A nanobody against a flavodoxin-like protein

The target is a flavodoxin-like domain-containing protein from an Omnitrophica bacterium, possibly just one domain of it.

Target sequence: MKVAIVFYSFSGNTEKAVLFLKNFFLRKNIPVEVFRLKPVKEETSFFRHGMQAFLKEAPPILEINYDLDSYDLVVFASPVWAFTISPALRSYLRKVKNLARKKIVCFLTFGSGVGAKKALRELESILKSKKAEIIFSKSLAGSKVENKSYLEESFRDLTKLF

Starting nanobody: QVKLQESGGGLVQPGESLTLSCAVSVRNFPIAPMGWYRQAPGKQREMVASILIDGNTHYLDSVKGRFTVSRDNTKNTVKLQMNSLKPEDTAIYYCNAGLVRRGLGVQYWGQGTQVTVSS

Backbone model:
Amino acid sequence: MKVAIVFYSFSGNTEKAVLFLKNFFLRKNIPVEVFRLKPVKEETSFFRHGMQAFLKEAPPILEINYDLDSYDLVVFASPVWAFTISPALRSYLRKVKNLARKKIVCFLTFGSGVGAKKALRELESILKSKKAEIIFSKSLAGSKVENKSYLEESFRDLTKLF
Amino acid sequence: QVKLQESGGGLVQPGESLTLSCAVSVRNFPIAPMGWYRQAPGKQREMVASILIDGNTHYLDSVKGRFTVSRDNTKNTVKLQMNSLKPEDTAIYYCNAGLVRRGLGVQYWGQGTQVTVSS
């Protein structure tokens, strides 16, 4: 089994949850590769990130692997901004190849929680349009990602499969 | 025809509180992000707090825990609650809003309101 984790993180909250999953797979002797999405022009302002997300923009991102055929499981993660996924993840999903019948995990980190379910359903819809098999999807509170018990409970339905 | 009007600035003692408010006069355009910037004499303008349409917030590190941004989407207002004010918080505070016009994001600024924390 070989795992890819593809994610965007701005404040570090999504990254902390990703590191939890990365360490989980490594402790199970499951190879994992981590692909952090980076916009070509990283906005330093949360205001501008929010505007891009609201407009559902897909800005250019730094070159990265778009062919995930060699992975048995793919994890997608980003923050929730303006009721939707991050612009960087949107850019990746527009170019990604070979997700048909791929087993997918997805999770989003939220601040306020408003619209987190809407954003998660949008991500699920995008992945389903690519004929992916979603085996786990969840929204997580960004304020709680340093709490190991919270992350263990949040991912329990996924981690029990391994 | 977009107008941002700040209020609530003034002179206070260290440790006191102020509430800034900003009303955005706009019709038929969604207001996406809103927030507050500040500029002290001789310094660059800096982001203090931003709040997205979904209520998601981000703060300047030096104001975290002391300042709280909030918005009312029905009144198109944004507020900044400033607690435990320090002399280094002295600045002109600017309201800021992002609007969508024909698929483009356009940023608008208020005139600013002075906050002075005496030493």
């Amino acid at each position: 089994m070989k795992v890819a984790i593809v994610f965007y993180s701005f404040s570090g909250n999504t990254e902390k949850a990703v590191l939890f999953l990365k360490n989980f797979f490594l402790r199970k002797n499951i190879p994992v590769e981590v692909f952090r999405l980076k916009p070509v022009k990283e906005e330093t302002s949360f205001f501008r990130h929010g505007m891009q997300a609201f407009l559902k923009e897909a800005p250019p991102i730094l070159e990265i692997n778009y062919d995930l055929d060699s992975y048995d499981l793919v994890v997608f993660a980003s923050p929730v901004w303006a009721f939707t996924i991050s612009p960087a993840l949107r850019s990746y999903l527009r170019k990604v190849k070979n997700l048909a019948r791929k087993k997918i995990v997805c999770f989003l980190t939220f601040g306020s929680g408003v619209g987190a379910k809407k954003a998660l359903r949008e991500l699920e819809s995008i992945l389903k349009s690519k004929k992916a098999e979603i085996i786990f999807s969840k929204s997580l509170a960004g304020s709680k990602v340093e709490n190991k018990s919270y992350l263990e409970e949040s991912f329990r339905d996924l981690t029990k499969l391994f | 025809q977009v107008k941002l009007q700040e209020s609530g600035g003034g002179l206070v003692q260290p440790g006191e509180s102020l509430t800034l408010s900003c009303a955005v006069s706009v019709r038929n355009f969604p207001i996406a992000p809103m927030g507050w910037y500040r500029q002290a004499p001789g310094k660059q303008r800096e982001m203090v707090a931003s709040i997205l349409i979904d209520g998601n917030t981000h703060y300047l590190d030096s104001v975290k825990g002391r300042f709280t941004v909030s918005r009312d989407n029905t009144k198109n207002t944004v507020k900044l609650q400033m607690n435990s004010l320090k002399p280094e918080d002295t600045a002109i505070y600017y309201c800021n809003a992002g609007l969508v016009r024909r698929g483009l994001g356009v940023q608008y600024w208020g005139q600013g309101t002075q906050v002075t924390v005496s030493s």

The target's site combines a helical stretch from Phe46 to Leu55 with loops around Phe10, Trp81 and Ser112. Numbering is sequential along each chain. All structures and effects on binding are computed predictions, not measurements. Each candidate carries replacements in the nanobody and is compared with the parent, the best design so far, which changes only where stated.

Q: How does glutamate in place of Gly55 look for binding?

A: Unremarkable, with predicted binding about unchanged. In CDR2, Gly55 grazes the target's Ser112, and glutamate merely brushes Ser112 and Val114, apparently finding no partner for its charge.

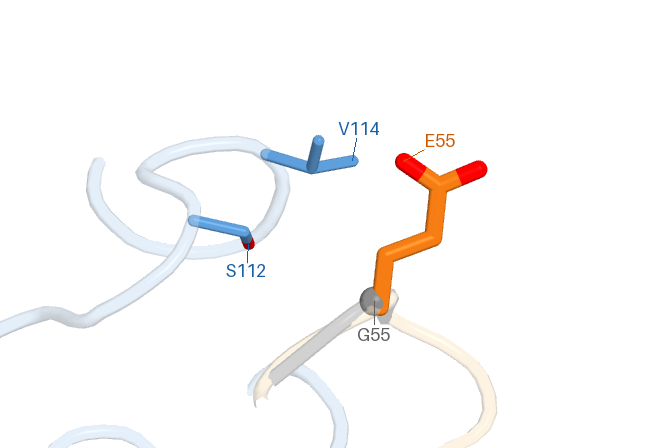
Glutamate in place of Gly55 near target Ser112 and Val114, with the old side chain gray, the new one orange and target residues blue. Throughout, dashed lines are the polar contacts of just the one model drawn; some don't hold up in repeat predictions, and the text doesn't count them.

Q: Good or bad for binding: glutamate in place of Asp54 and leucine in place of Thr57?

A: Very bad, by prediction, with no reliable binding pose. CDR2's Asp54 rests against target Ala82 and Phe83 and hydrogen-bonds to their backbone, while Thr57 only skims target Phe46. A longer acid may overshoot those bonds, though the leucine could also be responsible.

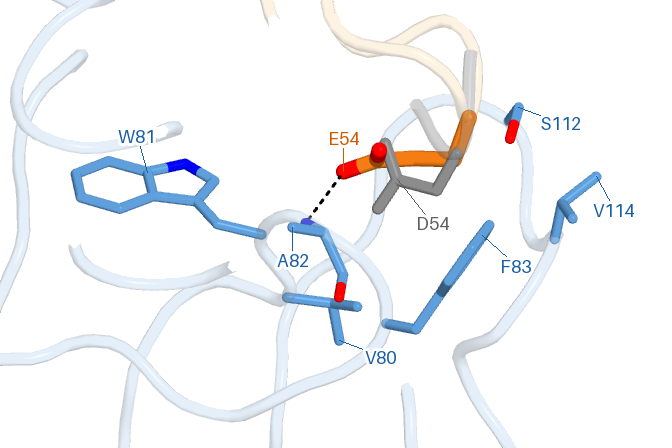
Glutamate in place of Asp54 near target Ala82, Phe83 and Ser112.

Q: Imagine a version differing only by phenylalanine in place of Leu52. How would its affinity compare?

A: Much lower predicted affinity, and its placement becomes uncertain. Leu52 in CDR2 nestles among the target's Phe46, Gly50 and Trp81, a space probably too tight for a rigid ring.

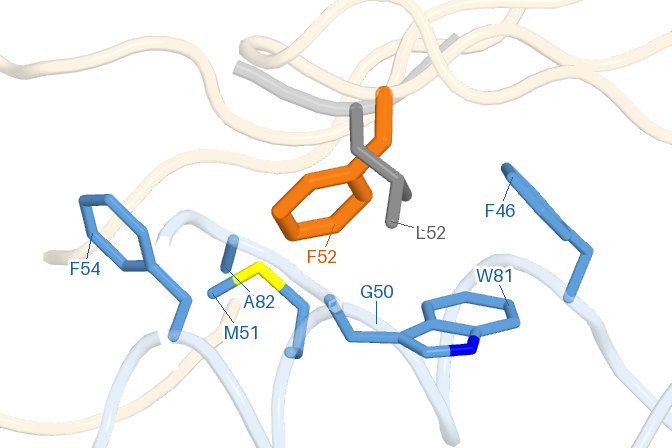
Phenylalanine in place of Leu52 near target Phe46, Gly50 and Trp81.

Q: Are tyrosine in place of Gly55 and glutamate in place of Asn56 together enhancing, neutral or detrimental?

A: Strongly enhancing, as modelled, and this becomes the parent. Tyr55 lies against target Val114, where glycine offered no side chain. Asn56 touched target Phe46 and bonded to the Val80 backbone; Glu56 instead hydrogen-bonds to the backbone of Gly111 and Ser112 and to the Ser112 side chain. Such loops suit a carboxylate, although this candidate cannot divide the credit.

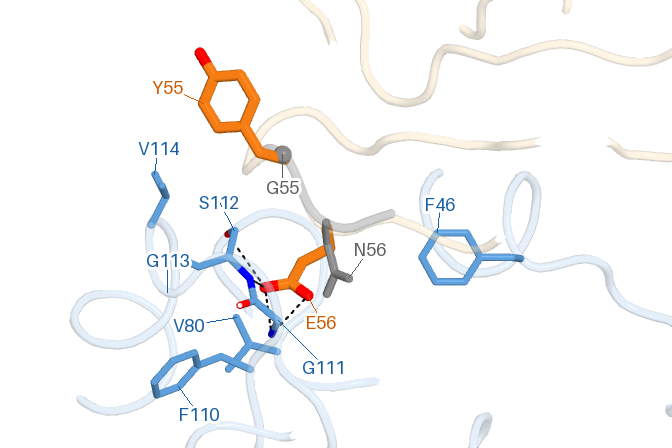
Glutamate in place of Asn56 and tyrosine in place of Gly55 near target Gly111, Ser112 and Val114.

Q: With proline in place of Ala32, leucine in place of Pro33 and isoleucine in place of His58, is binding stronger or weaker?

A: Predicted stronger, and all three carry forward. In CDR1, Pro32 keeps alanine's contacts with target Met51 and Phe54, while Leu33 adds Phe46 to proline's Phe47 and Met51. In CDR2, Ile58 meets target Phe10 and Phe46 as histidine did. Fuller hydrophobic coverage plausibly outweighs a lost contact between binder Asn96 and target Phe47.

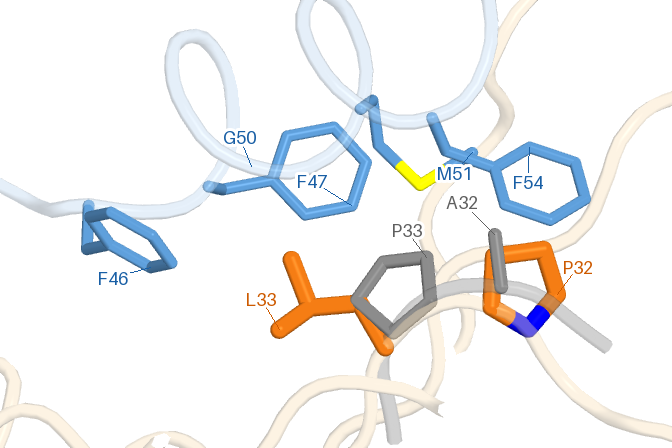
Leucine in place of Pro33 and proline in place of Ala32 near target Phe46, Phe47, Met51 and Phe54.

Q: How do valine in place of Leu33, leucine in place of Val100 and aspartate in place of Gly105 look?

A: Poor; predicted binding deteriorates sharply. Val33 gains target Gly50 but loses Phe46. In CDR3, Leu100 gives up valine's hold on target Phe54 and Leu55, only grazing Met51 and Leu55. Asp105 trades glycine's faint contacts for a salt bridge with target Arg48, which seemingly cannot offset the looser packing.

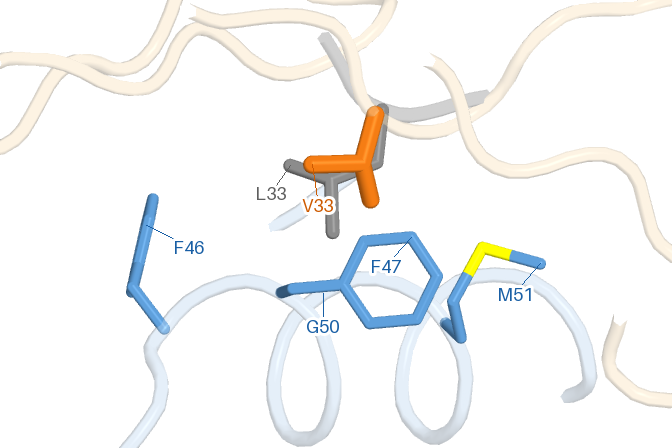
Valine in place of Leu33 near target Phe46, Phe47, Gly50 and Met51.

Q: Good or bad: asparagine in place of Leu33, leucine in place of Asp54 and valine in place of Tyr55?

A: Very bad in the prediction, which cannot place the binder reliably. Asparagine brings a polar group to a greasy helix, leucine lacks aspartate's hydrogen-bonding side chain, and valine has less reach toward target Val114. Any of these might matter.

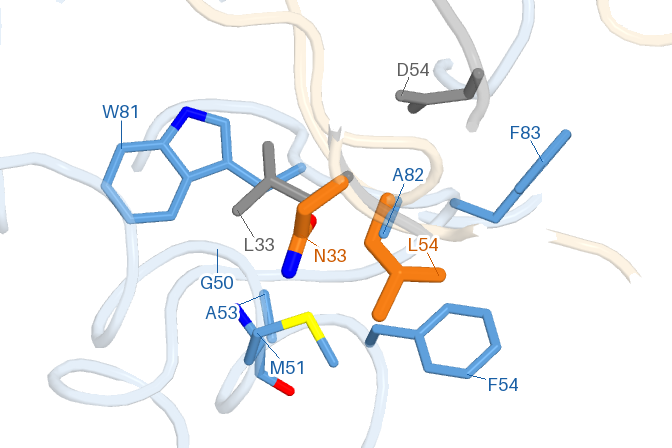
Leucine in place of Asp54 and asparagine in place of Leu33, laid onto the parent's pose near target Met51, Ala82 and Phe83.

Q: Imagine tyrosine in place of Pro32 and serine in place of Asp54. How would affinity compare?

A: Far lower computed affinity, without a dependable pose. Tyrosine may crowd target Met51 and Phe54, where alanine and proline both fit. Serine, shorter and uncharged, may miss the backbone that Asp54 engages.

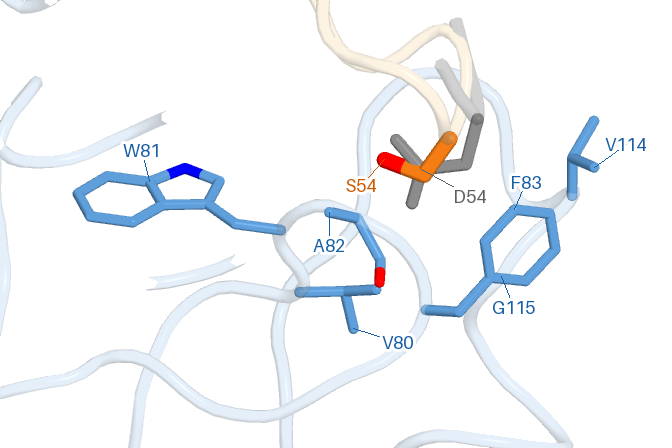
Serine in place of Asp54, laid onto the parent's pose near target Trp81, Ala82 and Phe83.

Q: How would you classify tyrosine in place of Asp54 with arginine in place of Tyr55?

A: Highly detrimental, by prediction, leaving the docking unresolved. A bulky ring probably cannot mimic aspartate beside target Ala82 and Phe83, and arginine puts a charge where tyrosine covered hydrophobic Val114.

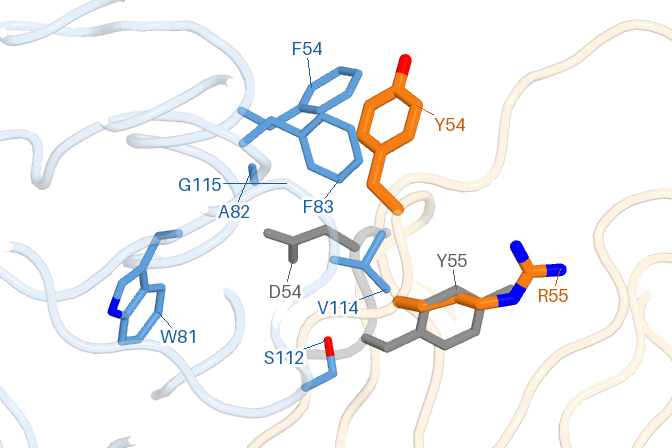
Tyrosine in place of Asp54 and arginine in place of Tyr55 near target Ala82, Phe83 and Val114.

Q: Does glycine in place of Tyr55 make a stronger or weaker binder?

A: Weaker, as modelled. The contact with target Val114 gives way to a faint touch on Ser112, and binder Ile53 loses target Ala82. This lone reversal shows that the tyrosine contributes, perhaps also by steadying CDR2.

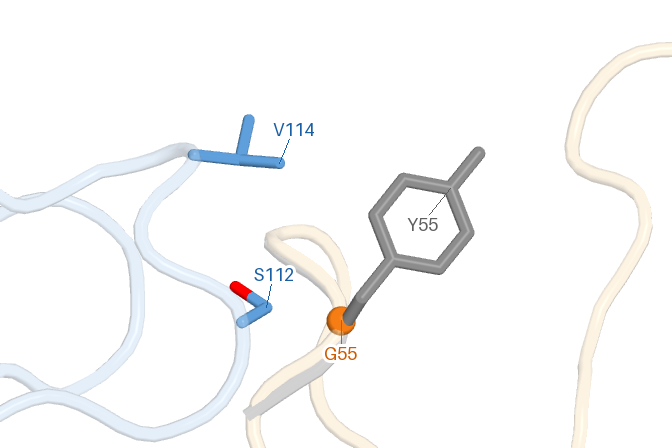
Glycine in place of Tyr55 near target Ser112 and Val114.

Q: How do histidine in place of Ser50 and aspartate in place of Glu56 look?

A: Poor; predicted binding falls steeply. Asp56 keeps the hydrogen bonds to target Gly111 and Ser112 but loses Phe110, which Glu56 touches in this parent. His50, in CDR2, adds target Phe47 to serine's Phe46. These modest changes do not explain so large a drop, though histidine may crowd the helix.

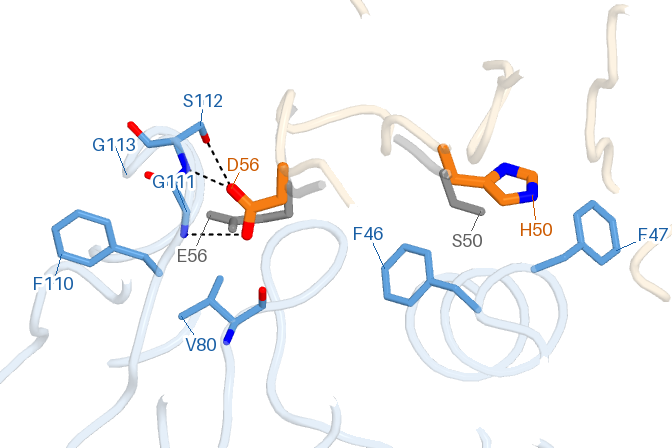
Aspartate in place of Glu56 and histidine in place of Ser50 near target Phe46, Phe47, Phe110 and Ser112.

Q: Good or bad for binding: alanine in place of Gly105?

A: Good, the prediction says, and this becomes the parent. Gly105 only brushes the target's Phe47, Met51 and Leu55, whereas alanine settles against Met51. Its methyl group probably fills a small hydrophobic gap.

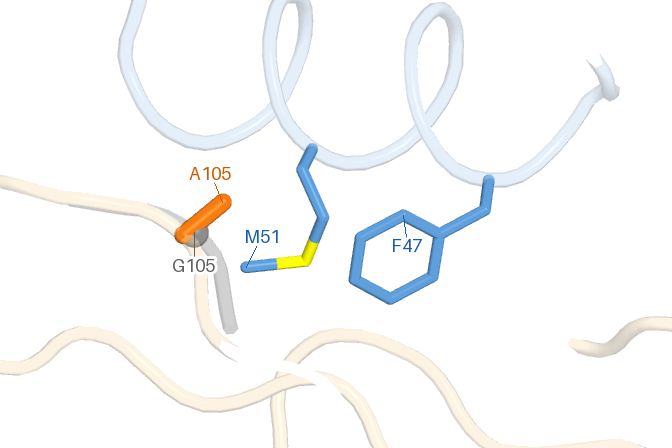
Alanine in place of Gly105 near target Phe47 and Met51.

Q: Imagine lysine in place of Ser50 and isoleucine in place of Ala97. How would affinity compare?

A: Much lower expected affinity. Lysine still contacts target Phe46, and CDR3 position 97 still only skims Phe47, but binder Ile53 loses target Ala82. The contacts explain little; a long, charged side chain beside Phe46 may displace CDR2.

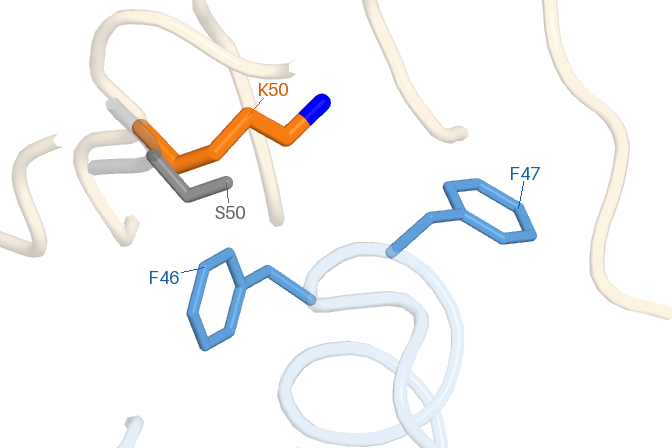
Lysine in place of Ser50 near target Phe46 and Phe47.

Q: Are valine in place of Ile31 and asparagine in place of Glu56 enhancing, neutral or detrimental?

A: Detrimental, as computed. CDR1 position 31 has no lasting target contact either way, so Asn56 is the likelier cause. It bonds to the backbone of target Val80, Gly111 and Ser112, but loses glutamate's packing against Phe110 and Gly111 and its bonds to the Ser112 side chain and, in this parent, the Gly113 backbone.

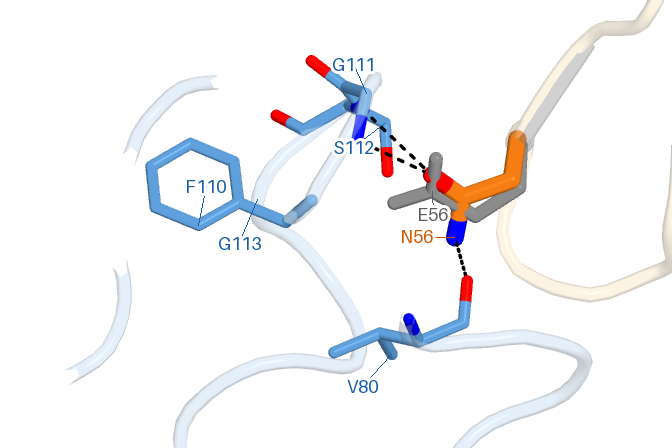
Asparagine in place of Glu56 near target Val80 and Phe110 through Gly113.

Q: With phenylalanine in place of Gly98 and isoleucine in place of Val100, is binding stronger or weaker?

A: Predicted far weaker, with no trustworthy pose. Gly98 lies just off target Phe47 and Met51, and Val100 fits against Phe54 and Leu55. Both replacements enlarge CDR3 and may push it off the helix.

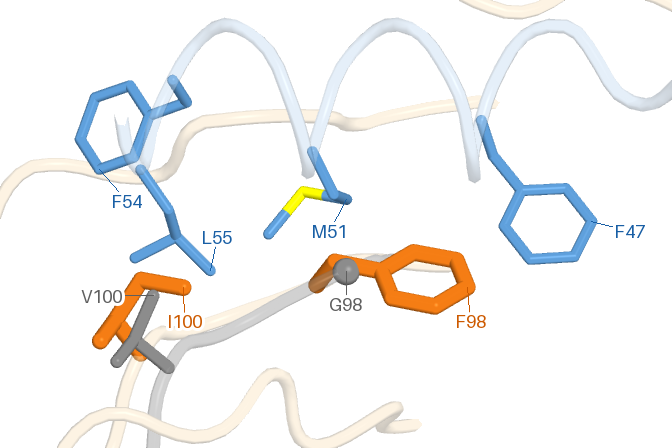
Isoleucine in place of Val100 and phenylalanine in place of Gly98 near target Phe47, Met51, Phe54 and Leu55.

Q: How do glutamate in place of Ser50, lysine in place of Leu52 and threonine in place of Asp54 look?

A: Poor; predicted binding drops greatly and no clear pose emerges. Charges arrive where serine and leucine met the target's aromatic rings, while threonine removes the carboxylate beside Ala82 and Phe83. Each could contribute.

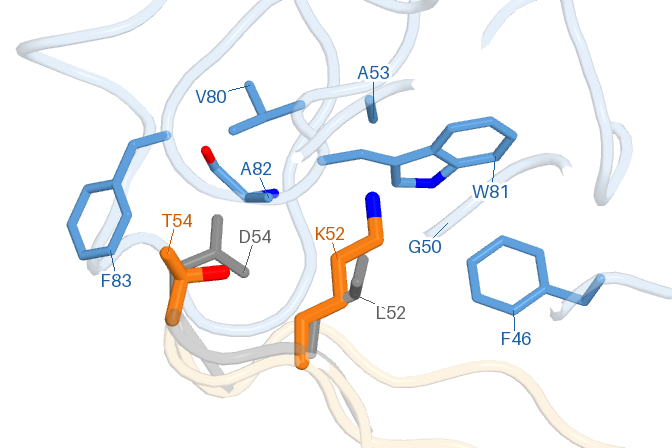
Threonine in place of Asp54 and lysine in place of Leu52, laid onto the parent's pose near target Phe46, Trp81, Ala82 and Phe83.

The best design carries Pro32, Leu33, Tyr55, Glu56, Ile58 and Ala105. It has a confidently modelled interface and is predicted to bind far better than the start.

Final nanobody: QVKLQESGGGLVQPGESLTLSCAVSVRNFPIPLMGWYRQAPGKQREMVASILIDYETIYLDSVKGRFTVSRDNTKNTVKLQMNSLKPEDTAIYYCNAGLVRRGLAVQYWGQGTQVTVSS

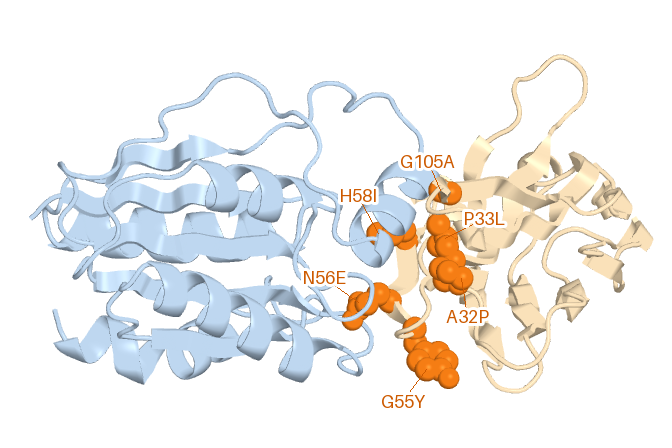
The final complex, with the target pale blue, the binder pale orange and side chains differing from the start as orange spheres.

The predictions favor closely fitted hydrophobic side chains on the target's helix and nearby rings: binder Pro32, Leu33, Leu52, Ile53, Ile58, Val100 and Ala105, with a small Ser50. At the target's loops they favor Tyr55 over Val114, and acids that hydrogen-bond to backbone: Asp54 at Ala82 and Phe83, and Glu56 at Gly111 through Gly113. Every candidate lacking Asp54 loses a reliable pose, although each carries other replacements too. The predictions disfavor a ring at binder position 52 and glycine at 55. Less certainly, since these come only in combinations, they argue against shortening Glu56, adding bulk at 32, 50, 98 or 100, and placing charge against the target's aromatic rings.